# Nanobody variants against PTS fructose transporter subunit IIA

The target is PTS fructose transporter subunit IIA from Photobacterium.

Target sequence: MIQRRITFYCCSKGLPSYQLHQLKRLADYFRSSVTLLNLRQLRKADIRQPLRMLSLASKPGELCQLVIQGNDAELAHMVLTEFIAEFAKPVIQRRMKNASSSGLLANIQSPLPFDFSFSVHSISTVDAATPKPKVIASLVDRLNQQKVSTGTKKQLVECFMAREKVSATVMGQQIALPHIMHESITVPGMTILSSSAGIEWGSNRGPVTRMIAMVLPKPPQRPVVMAFAHFSQCLLNDDFCEALTTAKTPAVIHAIILNALSSVESLS

Starting nanobody, numbered sequentially: EVQLVESGGGLVQPGRSLTLSCAASGFIFDIIFEGWYRQAPGKQRELVAAIVYDGLEYADSVKGRFTISRDNAKNSIYLQMNSLRPEDTALYYCAALLFPTFLLYWGQGTQVTVSS

Predicted starting complex, target first:
């Protein structure tokens, strides 16, 4: 069974019913199932069920995915990606067409109400054979390149390892969330390492393929706390976690994370 | 072990009031967020009200009607719910985000039903 995903932002008119009808008609040429997942609302609908699709009421700027699953999913992905591009903004990892990938993604719908060190360049890969302490050392190297701390590499690694000793930071579904809140952190930040196979993280929840490191000043600002609380809540949703662990490019991972950090409604 | 236990839910008529309480125990870490969430059937769990370091936060749908408060001596938080509407019907959860674990801990929930 082959799975493919198309990640995109809804345009200024959301997902108009005419376009949803055409999407269904195109999908009917394929045997693969096609599900619209709204990552802002954490709701989904089969695109072949148009009343359910309309009930999602996807709004302008909301981040969505088409989840395509079946033996012809690769062909369906090619066709549906071209169609989605006609009325929405696909998330792509390309610079050869003059598109500003990081700037466009960062500013599309809900910019964060605080400074945050996290871009597509904060997202990379790690060899699946790498042990947890070396993964943490690599995460710290990347955070230091982002200039989020006045602390030394050794100090930051020790902080992360001390946190992990309290409880391993496995959030479920192959995601680890190593994090620290420390006075040496000068700006909140994030970096992500992905692996092709599971890395042992010291929990009974199994190995992880996404290691999402987060750093916070001490004390953190209120908007930062609210955003991270919401992100932690999103990690309880299976569809959100699957979207994150199946994402193949830094641009898609970046969009999913910013969506979760910026999806706090107007609580102040 | 961290435990959050809600109480005070029940069936009430529209326009009436109800007070929820959440008793916390086992805290050995700093609390950086604590609050009330609710989940109606078929909907995502949503934040209702929170106490964050330097302030209070309320969902737009409950501003002016609900008040969150904390009693440090009893290690408890409260949600005063006034002018209740049928739309407030949900399972209400107490939650806390602790440092340094940075984990969001949940209570078991208490049902609030607003109907005639």
């Amino acid at each position: 069974m082959i799975q493919r995903r198309i990640t995109f932002y809804c345009c200024s008119k959301g997902l108009p019913s005419y376009q949803l009808h055409q999407l269904k008609r195109l999908a009917d040429y394929f045997r693969s199932s096609v599900t619209l997942l709204n990552l802002r609302q954490l709701r989904k609908a089969d695109i072949r069920q148009p009343l359910r699709m309309l009930s999602l009421a996807s709004k302008p700027g909301e981040l969505c995915q088409l989840v395509i699953q079946g033996n012809d999913a690769e062909l369906a992905h090619m066709v549906l990606t071209e169609f989605i591009a006609e009325f929405a903004k696909p998330v792509i990892q390309r610079r050869m067409k003059n598109a500003s990938s990081s700037g466009l993604l960062a500013n599309i719908q809900s910019p964060l109400p605080f400074d945050f060190s996290f871009s597509v360049h904060s997202i990379s890969t790690v060899d699946a054979a790498t042990p947890k302490p070396k993964v943490i050392a690599s995460l710290v190297d990347r955070l230091n390149q982002q200039k989020v701390s006045t602390g030394t590499k050794k100090q930051l690694v020790e902080c992360f390892m001390a946190r992990e000793k309290v409880s391993a930071t496995v959030m479920g579904q192959q995601i680890a969330l190593p994090h620290i809140m420390h006075e040496s952190i000068t700006v909140p930040g994030m970096t992500i390492l992905s692996s092709s196979a599971g890395i042992e993280w010291g929990s009974n929840r199994g190995p992880v393929t996404r290691m999402i490191a987060m750093v916070l000043p001490k004390p953190p600002q209120r908007p930062v706390v609210m955003a991270f609380a919401h992100f932690s809540q999103c990690l309880l949703n299976d569809d959100f976690c699957e979207a994150l662990t199946t994402a193949k490019t830094p641009a898609v991972i970046h969009a999913i994370i910013l969506n979760a950090l910026s999806s706090v409604e107007s609580l102040s | 072990e961290v435990q959050l236990v809600e109480s005070g839910g029940g069936l009430v008529q529209p326009g009436r009031s109800l007070t929820l309480s959440c008793a916390a125990s086992g805290f050995i870490f700093d609390i950086i967020f604590e609050g009330w969430y609710r989940q109606a059937p078929g909907k995502q769990r949503e934040l209702v009200a929170a106490i964050v370091y330097d302030g209070l936060e309320y969902a737009d749908s409950v501003k002016g009607r609900f008040t969150i408060s904390r009693d440090n001596a009893k290690n408890s938080i409260y949600l005063q719910m006034n002018s209740l509407r049928p739309e407030d019907t949900a399972l209400y959860y107490c939650a806390a985000l602790l440092f340094p674990t940075f984990l969001l801990y949940w209570g078991q929930g208490t049902q609030v039903t607003v109907s005639s």

All structures and the effects of all swaps are inferred from computed predictions, not measured.

Round 1. The starting design is the template for F33->L + D54->F + F102->D. Binder F33 in CDR1 rests on target M226, D54 in CDR2 has no steady contact, and F102 in CDR3 sits against target H179, M214, L216 and F228. Predicted binding after these swaps is weaker, and the template stays. The variant cannot be placed reliably on the target. A likely cause is the charge of D102 at a largely hydrophobic site.

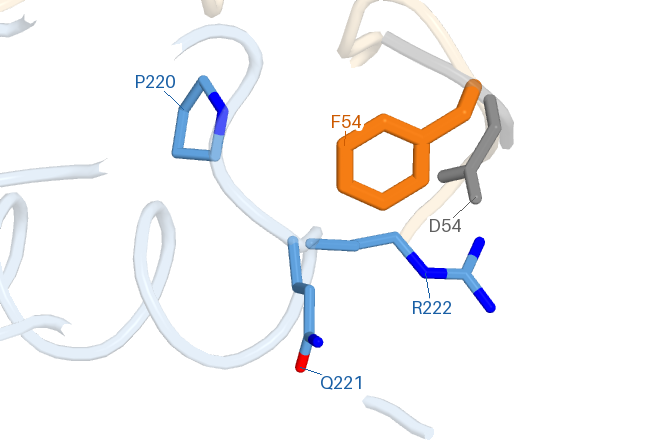
D54->F laid onto the template's pose near target P220, Q221 and R222, with the old side chain gray, the new one orange and target residues blue. Each close-up shows one of several predicted models, with close polar atoms joined by dashes; the description keeps to bonds found in a majority of the models.

Round 2. F99->L + P100->S alters CDR3, where F99 touches target M181 and the P100 backbone hydrogen-bonds to target R163 and H179. In this variant, modelled recognition of the target is greatly improved, and it becomes the template. L99 contacts target H179 and M181 and takes over the backbone bond to H179, while S100 keeps the one to R163. Binder F102 adds contact with target A229 and a backbone bond to S232, and binder Y53 reaches target M181. Removing the rigid proline may let the loop settle more closely.

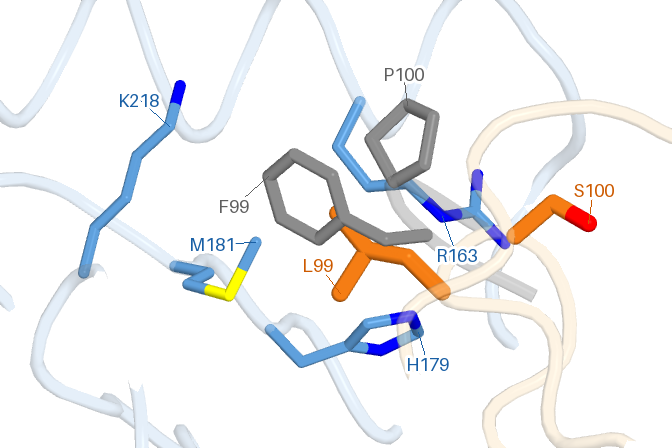
F99->L + P100->S with target R163, H179, M181 and K218.

Round 3. F33->W + D54->S enlarges the ring lying against target R222 and M226 and replaces an aspartate that grazes target P219. In this model, the pair appears to leave the binder much worse at binding, and it is not kept. W33 meets the same two residues, and S54 has no steady partner. The contacts do not explain the drop, since the binder even gains some with target V225 and L267.

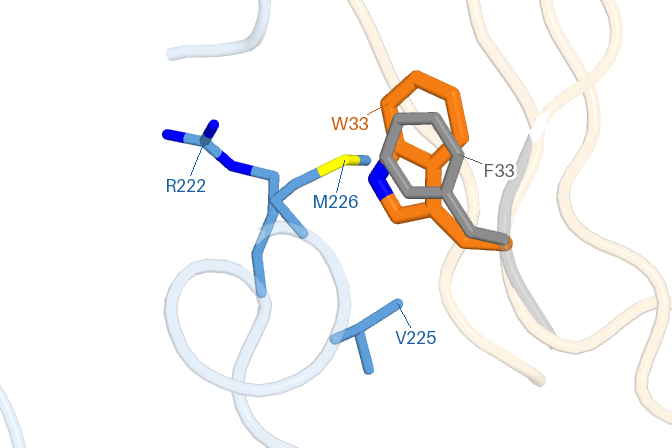
F33->W with target R222, V225 and M226.

Round 4. In I31->T + F102->M + L104->H, binder I31 has no steady contact, F102 occupies the hydrophobic site, and L104 brushes target M226 and Q233. Per the model, the set probably lowers affinity, so the template is unchanged. T31 remains unengaged and H104 rests on target M226. M102 holds target H179, M214 and F228 but loses L216 and A229, suggesting that a flexible chain fills this site less fully than a phenyl ring.

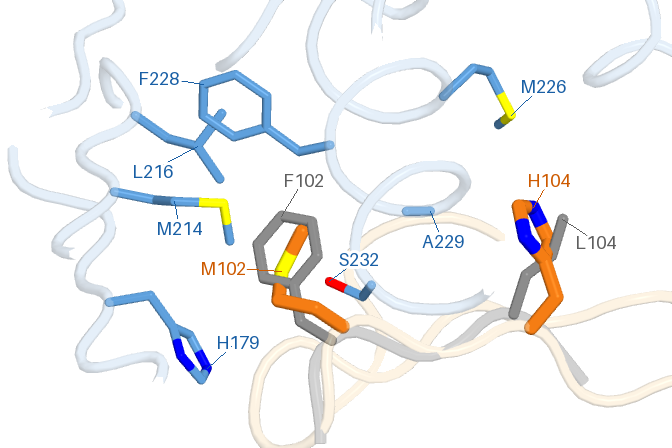
F102->M + L104->H with target H179, M214, L216, M226, F228 and A229.

Round 5. V52->Q + L103->N puts amides where binder V52 meets target R222 and binder L103 meets target S232 and L236. The sequence containing them is predicted to bind far more loosely and is set aside. No dependable binding geometry emerges. Both swaps make a nonpolar contact polar, and asparagine is plausibly a poor partner for target L236.

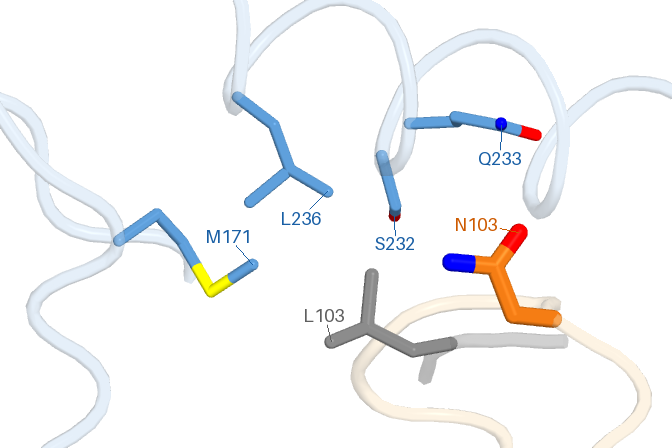
L103->N with target M171, S232, Q233 and L236.

Round 6. E57->M + L97->D + F102->V replaces the glutamate salt-bridged to target R222, the leucine on target V225 and A229, and the ring in the hydrophobic site. Computed binding after these swaps is much weaker, and the template stands. The binder docks differently, with M57 on target M226 and L267, D97 paired with target R163 and H179, and V102 on target M171. Losing two hydrophobic anchors and a salt bridge probably undermines the original arrangement.

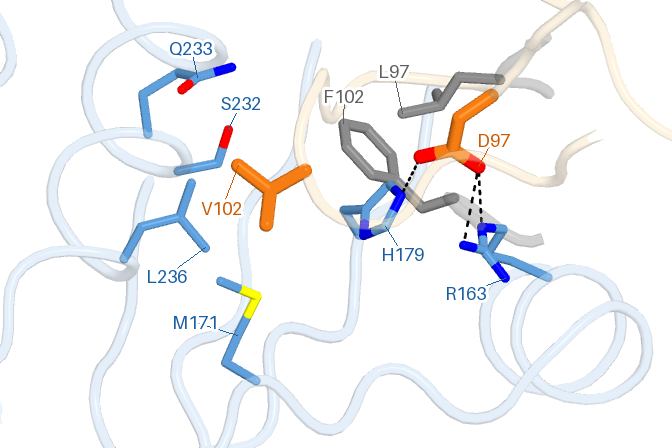
F102->V + L97->D, with the template laid onto the variant's pose, near target R163, M171 and H179.

Round 7. F33->V + L103->F + L104->F shrinks the side chain on target R222 and M226 and enlarges two CDR3 leucines, the first on target S232 and L236, the second skimming M226 and Q233. In this variant, predicted recognition is far poorer than in the template, which is retained. The model finds no convincing complex. Valine may be too short to replace F33, and the added rings may crowd CDR3.

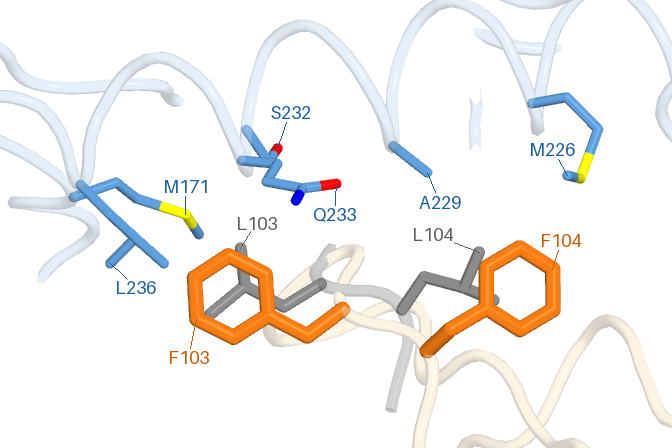
L103->F + L104->F with target M226, S232, Q233 and L236.

Round 8. F27->Y + L103->I combines a CDR1 position lacking steady contact with the leucine on target S232 and L236. In this model, the pair appears to leave the binder about as good at binding as before, and the template keeps F27 and L103. Y27 finds no partner, while I103 touches the same residues as leucine did. An aliphatic side chain of this size seems sufficient, whichever way it branches.

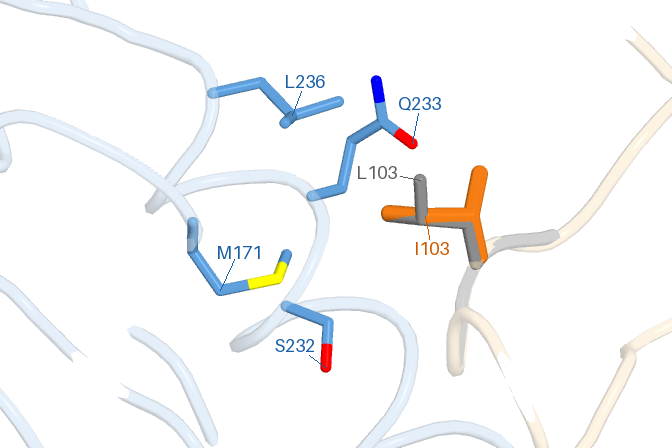
L103->I with target M171, S232, Q233 and L236.

Round 9. L99->A + T101->S trims two CDR3 residues: L99, which lies on target H179 and M181, and T101, which just reaches target R163. Per the model, this probably lowers affinity sharply, and neither swap is kept. A99 preserves the backbone bond to target H179 but loses the side-chain packing, and S101 only grazes target M171 and S232. Binder Y53 also leaves target P220. Position 99 apparently needs hydrophobic bulk as well as its hydrogen bond.

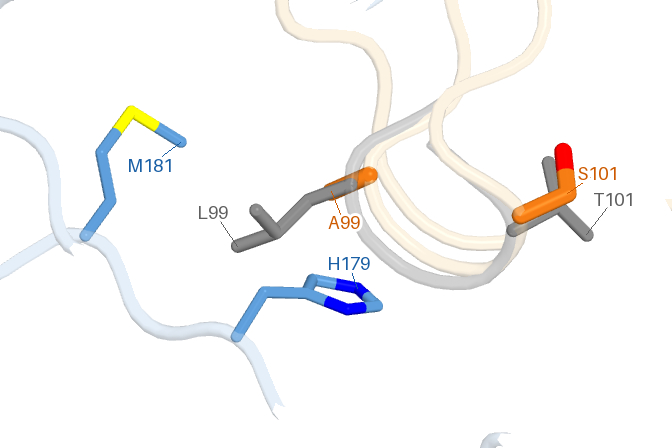
L99->A + T101->S with target H179 and M181.

Round 10. A50->D + V52->D + E57->D places three aspartates around target R222, which binder A50 brushes, V52 leans on and E57 holds by a salt bridge. The resulting sequence is expected to bind much more loosely and is dropped. D50 and D52 both form salt bridges with the arginine, but the shorter D57 and binder L47 lose touch with it. The new bridges probably cannot repay the lost packing and the cost of clustering negative charges.

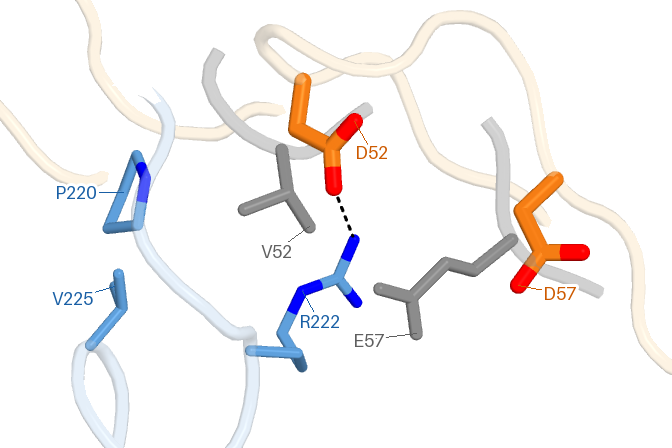
V52->D + E57->D with target P220, R222 and V225.

Round 11. The swaps are E34->A + Y53->D + S100->R. Binder E34 has no steady contact, Y53 covers target M181, K218, P219 and P220 and hydrogen-bonds to the lysine, and the binder's S100 backbone bonds to target R163. Predicted binding afterwards is about the same, so the template stays. A34 remains unengaged, and R100 keeps the backbone bond. D53 retains only target K218 and P219, but its new salt bridge with K218 may offset the smaller footprint.

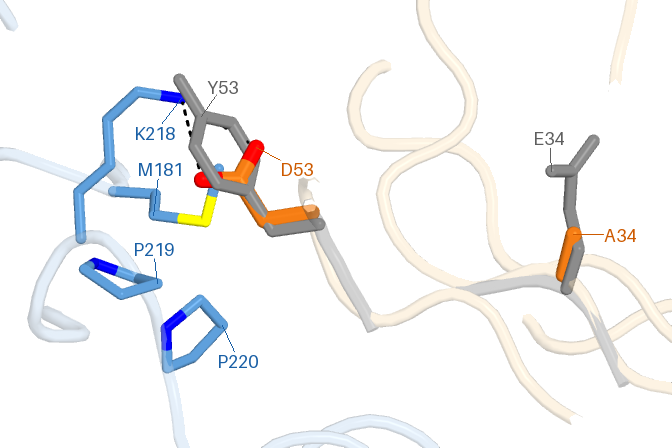
Y53->D + E34->A with target M181, K218, P219 and P220.

Round 12. V52->L + Y53->D + F102->I changes the valine on target R222, the tyrosine beside target K218 and the ring in the hydrophobic site. In this variant, modelled recognition is much poorer, and the template is kept. Its placement is too uncertain to assign contacts. Because D53 is tolerated in round 11, the other two swaps are likelier causes, which would mean that shape matters even when hydrophobic character is preserved.

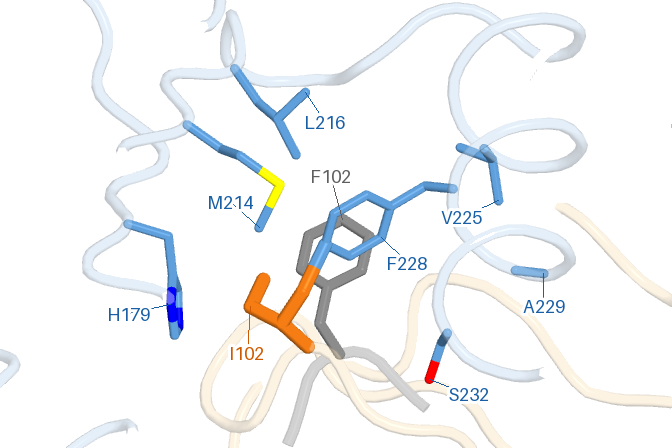
F102->I with target H179, M214, L216, F228 and A229.

Round 13. F33->N + T101->V replaces the ring on target R222 and M226 and the threonine at the edge of target R163. In this model, the pair appears to leave the binder far worse at binding, and it is not carried forward. N33 keeps target R222 but loses M226, V101 makes only glancing contacts, and binder Y53 loses its hydrogen bond to target K218. A small amide probably cannot cover the methionine as a phenyl ring does.

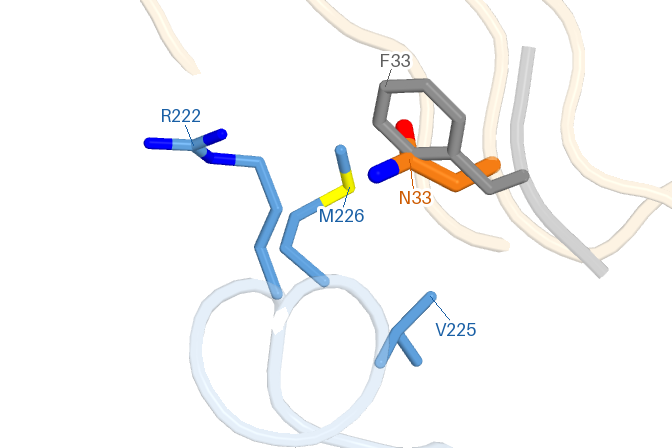
F33->N with target R222, V225 and M226.

Round 14. L97->G + F102->Y removes the side chain on target V225 and A229 and adds a hydroxyl to the ring beside target M214, L216 and F228. Per the model, this probably cuts affinity steeply, leaving the template in place. No reliable complex is obtained. Glycine may leave a gap and loosen CDR3, while the hydroxyl may be costly to bury; the two effects cannot be separated here.

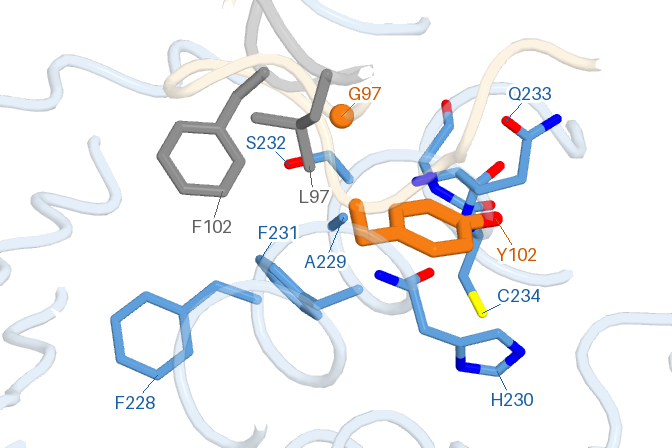
F102->Y + L97->G laid onto the template's pose near target F228, A229, S232 and Q233.

Round 15. S100->K + L104->D introduces charges at the serine whose backbone bonds to target R163 and the leucine lightly touching target M226 and Q233. The sequence containing them is predicted to bind far more loosely and is discarded. It has no well-defined position on the target. Since a positive charge at position 100 is tolerated in round 11, suspicion falls mainly on D104, a carboxylate near the nonpolar target M226.

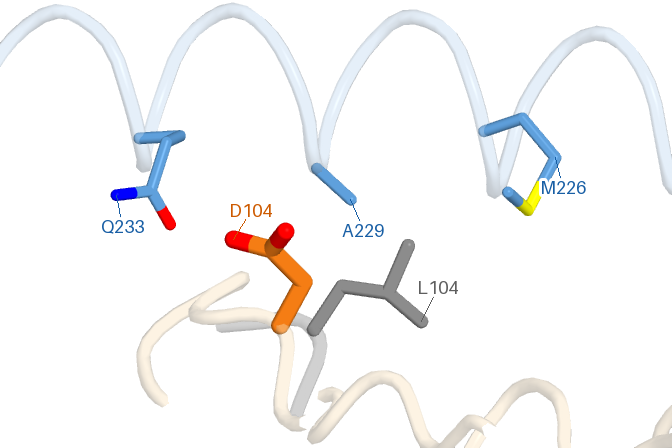
L104->D laid onto the template's pose near target M226, A229 and Q233.

Round 16. In E34->D + L97->I + L99->F, binder E34 lacks a steady partner, L97 lies on target V225 and A229, and binder L99 lies on target H179 and M181. Computed binding after these swaps is stronger, and the variant becomes the template. D34 stays unengaged, I97 adds target M226, and F99 adds target R163 and I180 while keeping its backbone bond. Binder I32 and F102 also gain contact with target V225. Fuller packing is the likely reason. The return of F99 further suggests that the gain in round 2 owes more to P100->S.

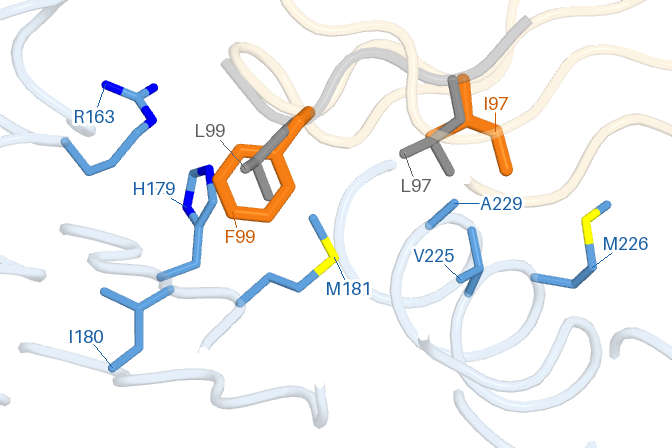
L99->F + L97->I with target R163, H179, I180, M181, V225, M226 and A229.

Round 17. V52->Y + I97->W puts large aromatics in place of the valine on target R222 and the isoleucine on target V225, M226 and A229. In this variant, predicted recognition is far poorer than in the template, which stands. Y52 spreads to target V225 and M226, and W97 reaches target F228 and hydrogen-bonds to S232. However, binder F33 and L47 lose target R222, and binder I32 loses target P220. The added bulk seems to displace neighbouring contacts.

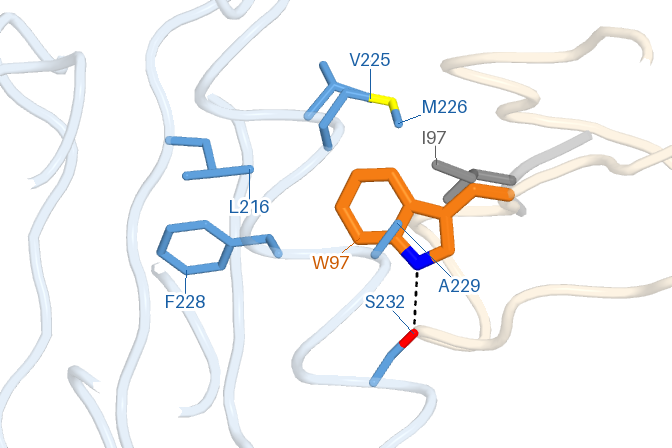
I97->W with target V225, M226, F228, A229 and S232.

The best design overall is the round 16 variant, which differs from the start by E34->D + L97->I + P100->S and is predicted to bind far more strongly.

Final sequence: EVQLVESGGGLVQPGRSLTLSCAASGFIFDIIFDGWYRQAPGKQRELVAAIVYDGLEYADSVKGRFTISRDNAKNSIYLQMNSLRPEDTALYYCAAILFSTFLLYWGQGTQVTVSS

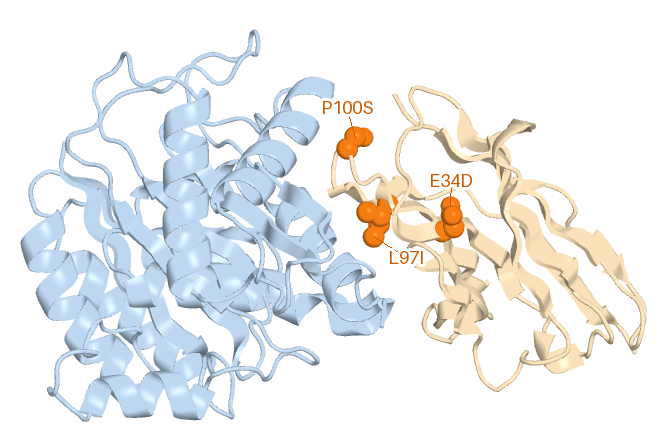
The whole final complex, with the target pale blue, the binder pale orange and side chains that differ from the start as orange spheres.

The predictions favor a hydrophobic CDR3 held by backbone hydrogen bonds to target R163, H179, S232 and Q233, although each preference is inferred from swaps made in groups. On the binder, they favor phenylalanine at 102 for the site around target M214, L216 and F228, phenylalanine or leucine at 99 over target H179 and M181, and isoleucine or leucine at 97 and 103. Position 100 acts through its backbone, with serine apparently preferred to proline. Outside CDR3, binder F33, V52 and E57 surround target R222 with a phenyl ring, a small nonpolar group and an acid long enough to reach it, while position 53 accepts tyrosine or aspartate beside target K218.

The predictions disfavor replacing binder F33, V52 or F102, stripping the side chain from 97 or 99, placing acids at 97 or 104, and clustering aspartates around target R222. They also discourage larger rings at 33, 52 and 97, even where these bring extra contacts.